Designing a minibinder against an RHS repeat protein

The target is an RHS repeat domain-containing protein from Dyella jejuensis, possibly a single domain of it.

Target sequence: LNLTTSYAYDADNNLIRVTDANGNVTQYVYDQANEKIFTIDPTGAVTQHGYDADGHLTTTRGYATVLTASQLSALGNDPTIAAVSADLTPGGSDSYQQSVYDADGQVVYAIDGLGLNVTQYTYNAGGQ

Starting binder sequence: MSWRELVEELIERFKDDPVIVALFEAIKEQAEIYLELFGPNDEGYFKKVKSTMEQVAEDAEAR

In silico complex, binder last:
């Protein structure tokens, strides 16, 4: 029985693994710019993150088909982008979210999934 | 006019507004993903892509 949450880091000090008190492991995979590209939850559900040239999070894709236990075991403790990418199963039940930013780095539009539901956000001098 | 032709026209029309261009490019990306997953035969979806872009353009010109 693990009574504490434990953390593991890569050589660039990115958090790559969290093991909770019950032994559930969440893993994070980073690119060469230290941007988080994948989150892998304890069930094998993968979230993929995309960024613009300024480092803003512009896309999030949730894969509906989870990694198998064999795929999780084969990835090991420090999975690579290539290994995770090879295991993904894209499908019509995947979720998509996109964000568009202004010059100040604020989200001004969100596009919700393949249904093309566009939401606009407005900001003024009062911080709205 | 195809949805691809429309998006390229709108990107050129609004090229001096980088936020609106980014929005059209995001809509284009969603449509390309849909095409990859489901193929070209969902006429209703691609009509929605076009009408969404036309509404964005109309709203942008009104402000």
């Amino acid at each position: 029985l693990n009574l504490t949450t434990s953390y593991a880091y890569d050589a660039d000090n990115n958090l790559i693994r969290v093991t909770d008190a019950n032994g559930n492991v969440t893993q994070y995979v980073y690119d060469q710019a230290n941007e988080k590209i994948f989150t892998i939850d304890p069930t094998g559900a993968v979230t993929q993150h995309g960024y613009d040239a300024d480092g803003h999070l512009t896309t999030t894709r949730g894969y509906a088909t989870v990694l198998t236990a064999s795929q999780l075991s084969a990835l090991g403790n420090d999975p690579t982008i290539a290994a995770v990418s090879a295991d993904l199963t894209p499908g019509g039940s995947d979720s998509y979210q996109q964000s568009v930013y202004d010059a100040d780095g604020q989200v001004v539009y969100a596009i919700d999934g393949l249904g093309l539901n566009v939401t606009q956000y407005t900001y003024n001098a009062g911080g709205q | 006019m195809s949805w691809r032709e429309l998006v390229e026209e709108l990107i050129e029309r609004f090229k001096d507004d980088p936020v609106i261009v980014a929005l059209f490019e995001a809509i284009k990306e969603q449509a390309e993903i849909y095409l990859e997953l489901f193929g070209p035969n969902d006429e209703g979806y691609f009509k929605k892509v076009k009408s969404t872009m036309e509404q964005v353009a109309e709203d942008a010109e009104a402000r």

All structures and binding effects here are computed, not measured.

Design 1 edits the starting binder, the first parent, with I to L at position 33 and D to E at position 59. Predicted binding is about the same. In the binder's second helix, L33 keeps isoleucine's contact with target Y96 but loses target L114, while the backbone of binder A26 gains a hydrogen bond to target Q98. Position 59, in the third helix, stays off the interface. The parent is retained.

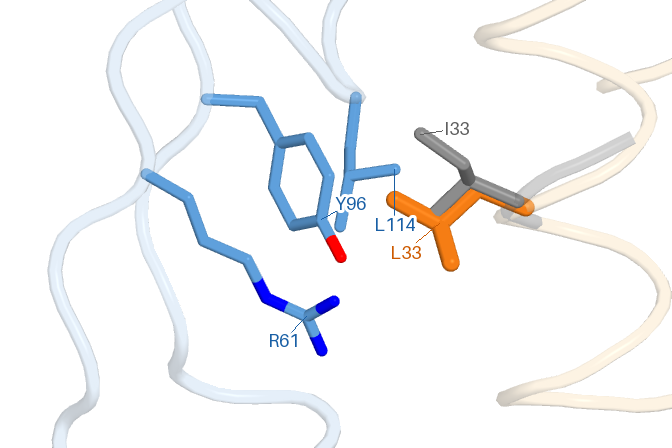
I to L at position 33 near target R61, Y96 and L114, with the old side chain gray, the new one orange and target residues blue. Dashes in these pictures mark polar contacts in a single prediction; some don't hold up in repeat predictions, and the text doesn't count them.

Design 2 pairs Y to H at position 34 with D to E at position 59. The score calls it a tie, and the parent stays. The smaller histidine gives up tyrosine's contact with target loop residue L114, and the bond from binder A26 to target Q98 appears again. That loop contact may be dispensable, or its loss may be offset.

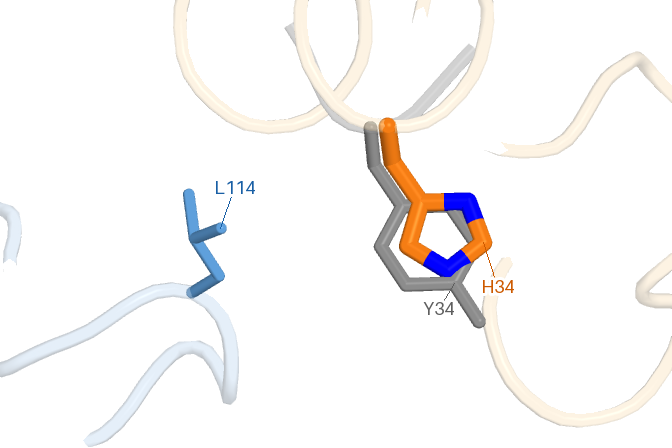
Y to H at position 34 beside target L114.

Design 3 combines Q to M at position 30 with Y to S at position 45. The modelled interaction gets weaker, so both are dropped. M30 lies against target Y96, Q98, G113 and L116 but lacks glutamine's hydrogen bond to Q98. In the third helix, serine no longer reaches target L116 as tyrosine does. Either loss could be responsible.

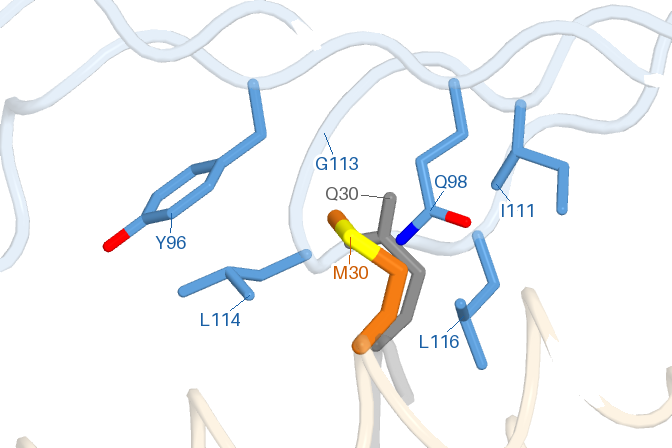
Q to M at position 30 among target Y96, Q98, I111, G113 and L116.

Design 4 makes V to Y at position 19 and L to Y at position 23. It is inferior by the score and is set aside. Y19 gains a hydrogen bond to the backbone of target A103 but leaves target Y109, and Y23 adds target V118 to leucine's partners, Y109 and I111. Meanwhile binder I20 loses target Y109, and binder Q30 loses target I111 and L116. The two rings may shift how the helix sits on the strands.

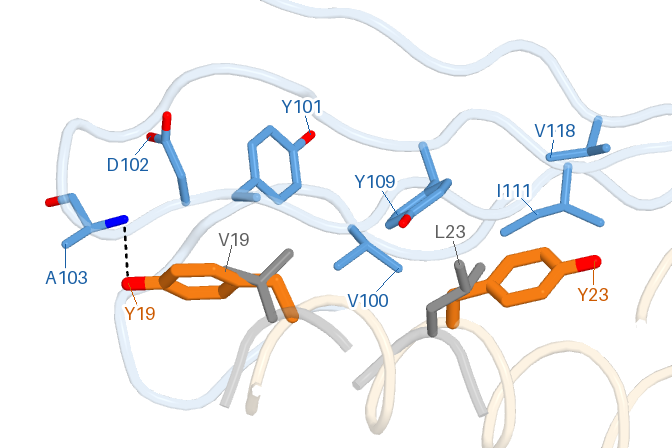
V to Y at position 19 and L to Y at position 23 near target D102, A103, Y109, I111 and V118.

Design 5 introduces A to V at position 26 and K to I at position 48. The pair is predicted to weaken binding greatly, and the parent stands. No reliable complex emerges, so only the old contacts offer clues. Binder A26 grazes target Q98, V100 and I111, where a branched side chain may not fit. Isoleucine also cannot replace the side-chain hydrogen bonding of K48, which reaches the backbone of target G115.

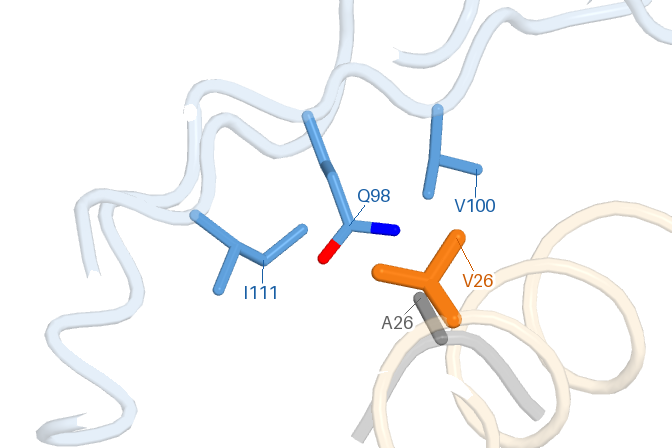
A to V at position 26 facing target Q98, V100 and I111.

Design 6 has F to H at position 38 and G to E at position 44. The modelled interaction gets stronger, and this design becomes the parent. H38 only brushes target G92, which phenylalanine rests against, and position 44 has no lasting target contact either way. Binder Y45 gains a contact with target L114. Glutamate might steady the third helix better than glycine, but the contacts do not show which edit matters.

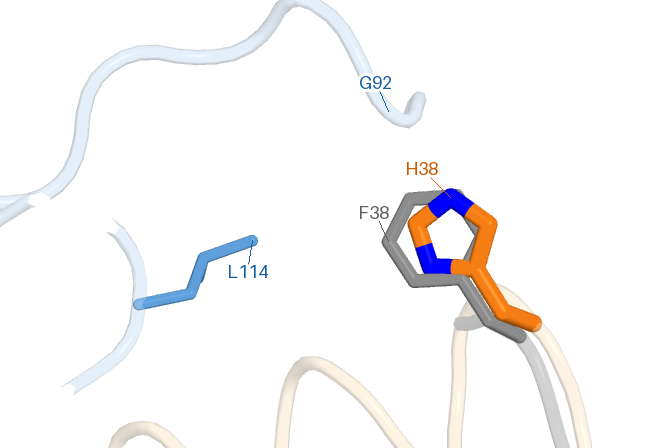
F to H at position 38 near target G92 and L114.

Design 7 carries Q to Y at position 30 and A to V at position 31. Predicted binding weakens, so neither is kept. The parent's Q30 hydrogen-bonds to target Q98 and the backbone of I111, L114 and G115, whereas tyrosine bonds to the backbone of target Q97 and G113. V31 loses alanine's faint touch on target L114. Binder Y45 and K48 leave target L116, and binder E29 loses its bond to target Q98, suggesting that the added bulk displaces neighbors.

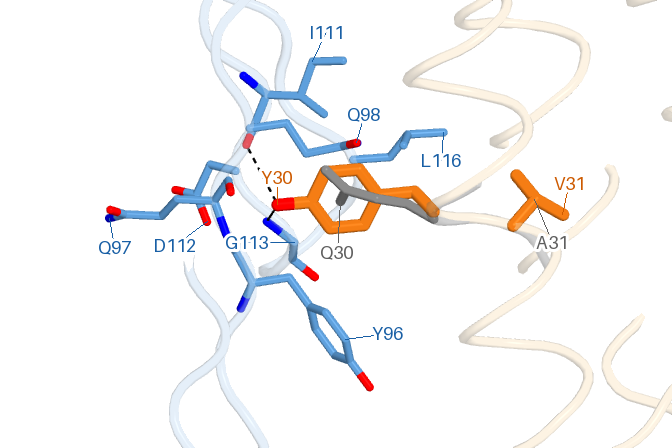
Q to Y at position 30 and A to V at position 31 near target Y96, Q97, Q98, G113 and L116.

Design 8 joins Q to H at position 30 with Y to L at position 45. By the score it is far inferior, and it is discarded. Histidine trades glutamine's hydrogen bonds for one to the backbone of target G113. The parent's Y45 bonds to the backbone of target L114 and lies against L114 and L116, while leucine merely skims L114. Both helices seem to lose some hold on this loop.

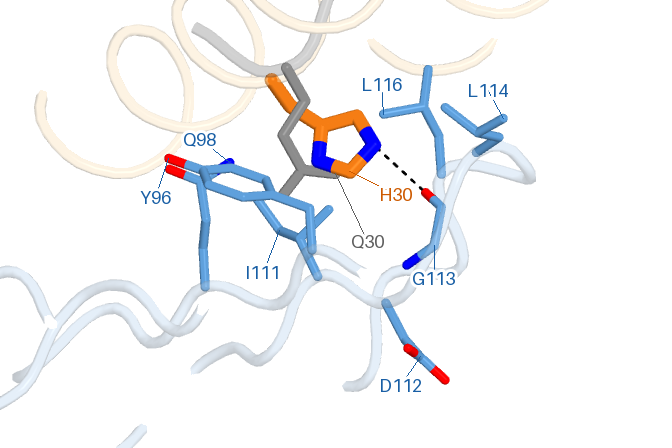
Q to H at position 30 among target Y96, Q98, G113, L114 and L116.

Design 9 uses I to W at position 33 and Y to F at position 45. These edits are predicted to weaken binding and are not adopted. Tryptophan reaches beyond target Y96 to R61 and D94. Phenylalanine keeps target L116 but, lacking a hydroxyl, loses the bond to the L114 backbone. That missing bond is a plausible cause, though the large tryptophan could also contribute.

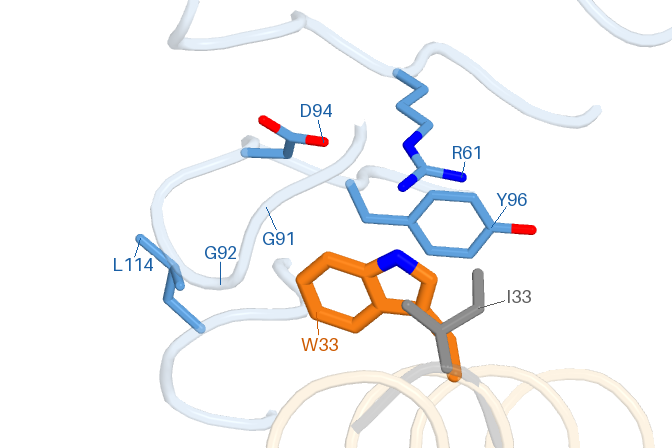
I to W at position 33 near target R61, D94 and Y96.

Design 10 brings E to Y at position 29 and Y to I at position 45. The modelled interaction gets much weaker, leaving the parent in place. Y29 rests on target Y96 and Q98 without glutamate's hydrogen bonds to them. I45 contacts target L116 but not L114. At both positions, nonpolar contact appears to be a poor substitute for hydrogen bonding.

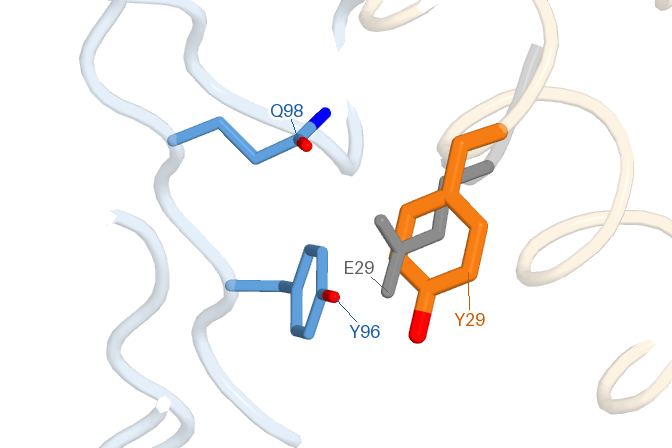
E to Y at position 29 beside target Y96 and Q98.

Design 11 makes Q to I at position 30 and V to Y at position 56. It is about level by the score, and the parent continues. Isoleucine swaps glutamine's hydrogen bonds for nonpolar contact with target I111, L114 and L116. Y56 keeps target V118 and adds Y109. Either the bonds of Q30 are worth less than they appear, or the new contacts compensate.

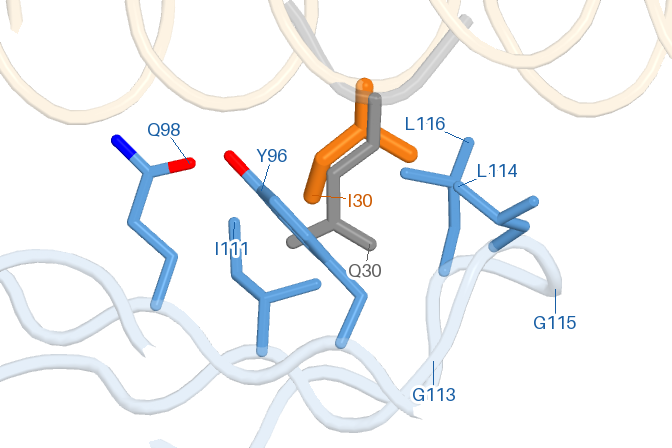
Q to I at position 30 near target Q98, I111, L114 and L116.

Design 12 combines V to F at position 19 with A to D at position 26. Predicted binding weakens sharply, and both edits are dropped. No trustworthy complex is obtained. In the parent, V19 meets target D102 and Y109, and A26 sits against target Q98 and I111. A ring may crowd the first site, and aspartate may bury a charge in the second.

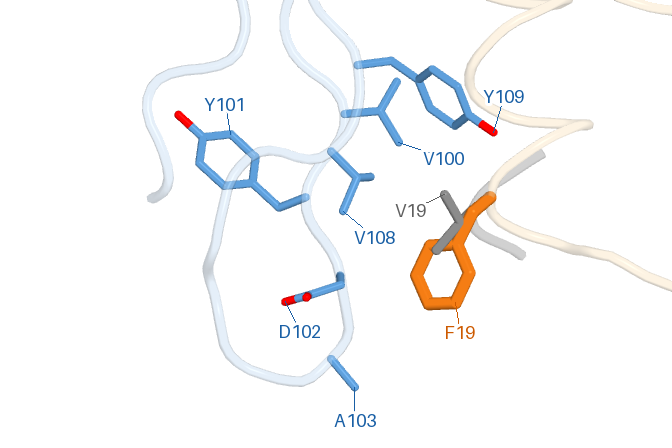
V to F at position 19 near target V100, D102 and Y109.

Design 13 has Q to G at position 30 and I to L at position 33. It is superior by the score and becomes the parent. Glycine gives up glutamine's hydrogen bonds and only grazes target Q98 and L114, while L33 adds target R61 and L114 to Y96. In the third helix, V49 gains target G115 and T52 bonds to the backbone of target L116, although K48 leaves L116. Removing a side chain may let the helices settle closer. Leucine brings no predicted gain in design 1, but that parent differs, so neither edit is isolated.

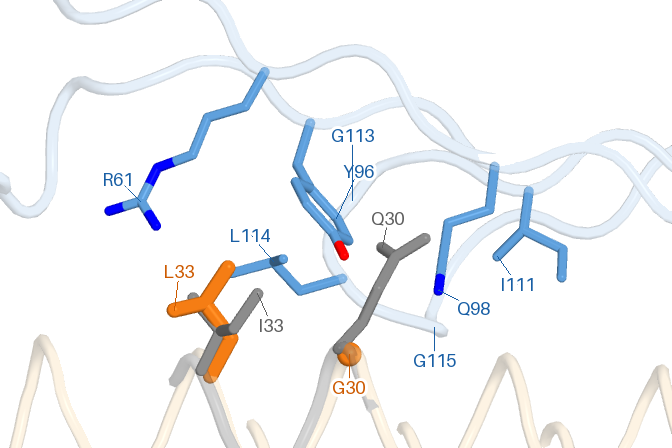
Q to G at position 30 and I to L at position 33 among target R61, Y96, Q98 and L114.

Design 14 pairs E to G at position 29 with L to A at position 37. The modelled interaction gets weaker, so the parent remains. Glycine loses the hydrogen bond to target Y96. Leucine covers target loop residues P90 and G91, whereas alanine just brushes G91 and G92. Both shortened residues probably fall short of useful partners.

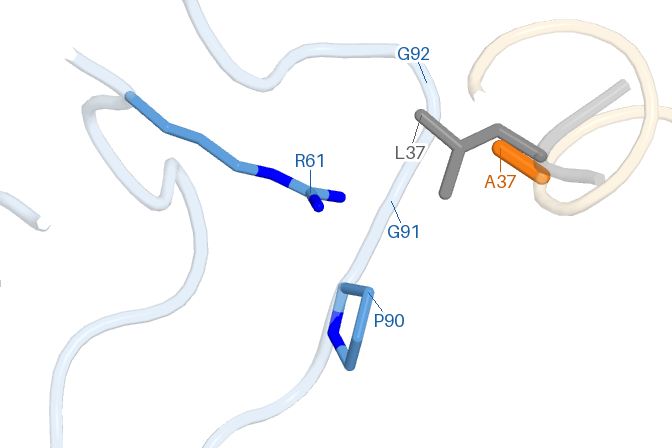
L to A at position 37 beside target P90, G91 and G92.

Design 15 introduces A to I at position 31 and L to F at position 37. Predicted binding hardly changes, and the parent is kept. Position 31 still only skims target L114. Phenylalanine preserves the contacts with target P90 and G91 and adds G92, so this loop seems to accept either large nonpolar side chain.

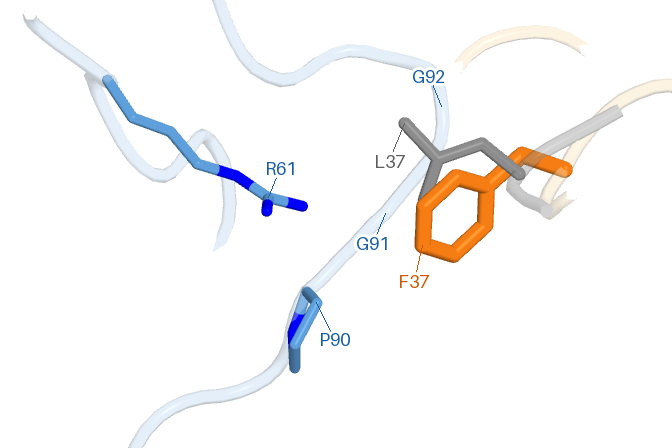
L to F at position 37 beside target P90, G91 and G92.

Design 16 carries E to Y at position 29 and L to N at position 37. It is inferior by the score and goes no further. Tyrosine loses the bond to target Y96 and scarcely meets Q98. Polar asparagine leaves target P90 and makes only glancing contacts, and binder L33 loses target R61. As in design 14, a hydrogen bond and nonpolar cover go together, so their costs cannot be separated.

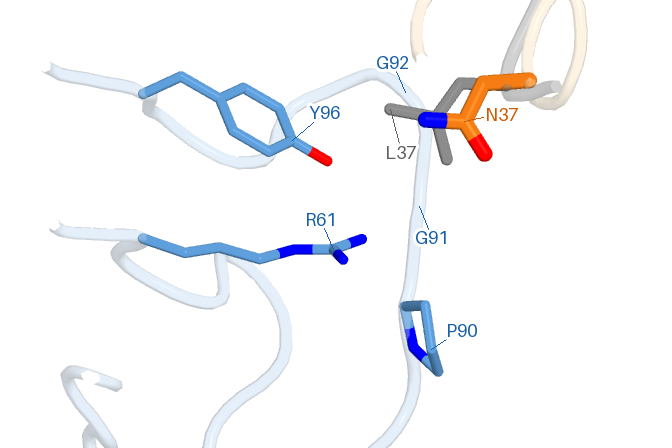
L to N at position 37 near target R61, P90, G91, G92 and Y96.

Design 17 makes T to I at position 52 and V to A at position 56. The modelled interaction is essentially unchanged, and the parent stays. I52 replaces threonine's hydrogen bond to the backbone of target L116 with nonpolar contact, and A56 no longer reaches target V118. This stretch of the third helix appears tolerant.

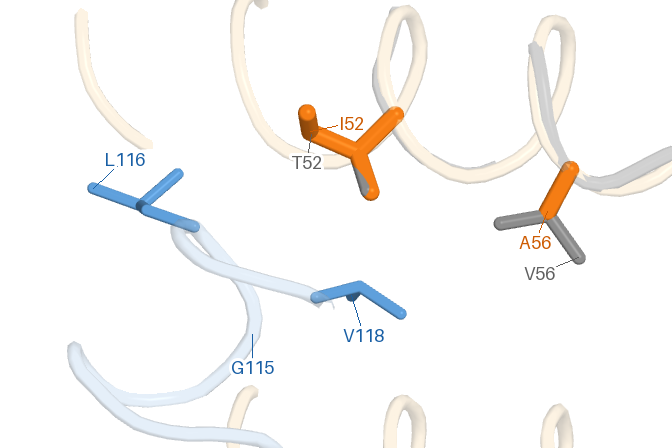
T to I at position 52 and V to A at position 56 near target G115, L116 and V118.

The best overall is design 13, which is far superior to the start by the score and has a confidently predicted interface. It carries F to H at position 38, G to E at position 44, Q to G at position 30 and I to L at position 33.

Final binder sequence: MSWRELVEELIERFKDDPVIVALFEAIKEGAELYLELHGPNDEEYFKKVKSTMEQVAEDAEAR

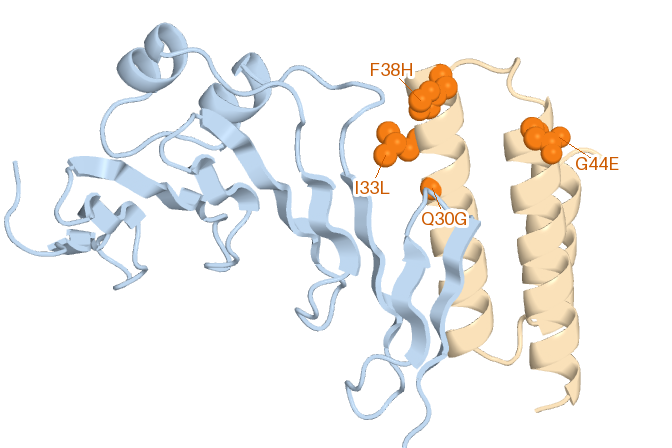
The final complex, with the target pale blue, the binder pale orange and side chains that differ from the start as orange spheres.

The predictions favor a binder whose second helix lies across the target's strands, with aliphatic V19, I20 and L23 around target Y109 and I111, and a small alanine at position 26. Glycine at 30 works together with leucine at 33, which meets target R61, Y96 and L114. Binder E29 supplies a hydrogen bond to target Y96, and position 37 suits leucine or phenylalanine against target P90 and G91. In the third helix, Y45 bonds to the backbone of target L114 and joins V49 against target L116, while positions 52 and 56 seem more forgiving. H38 and E44 are favored as a pair.

Because the edits come in pairs, each warning is an inference. The predictions argue against aromatic rings at binder positions 19, 23 and 30, larger residues at 26, and small or polar residues at 37. Every design that replaces E29 or Y45 is also predicted to bind more weakly.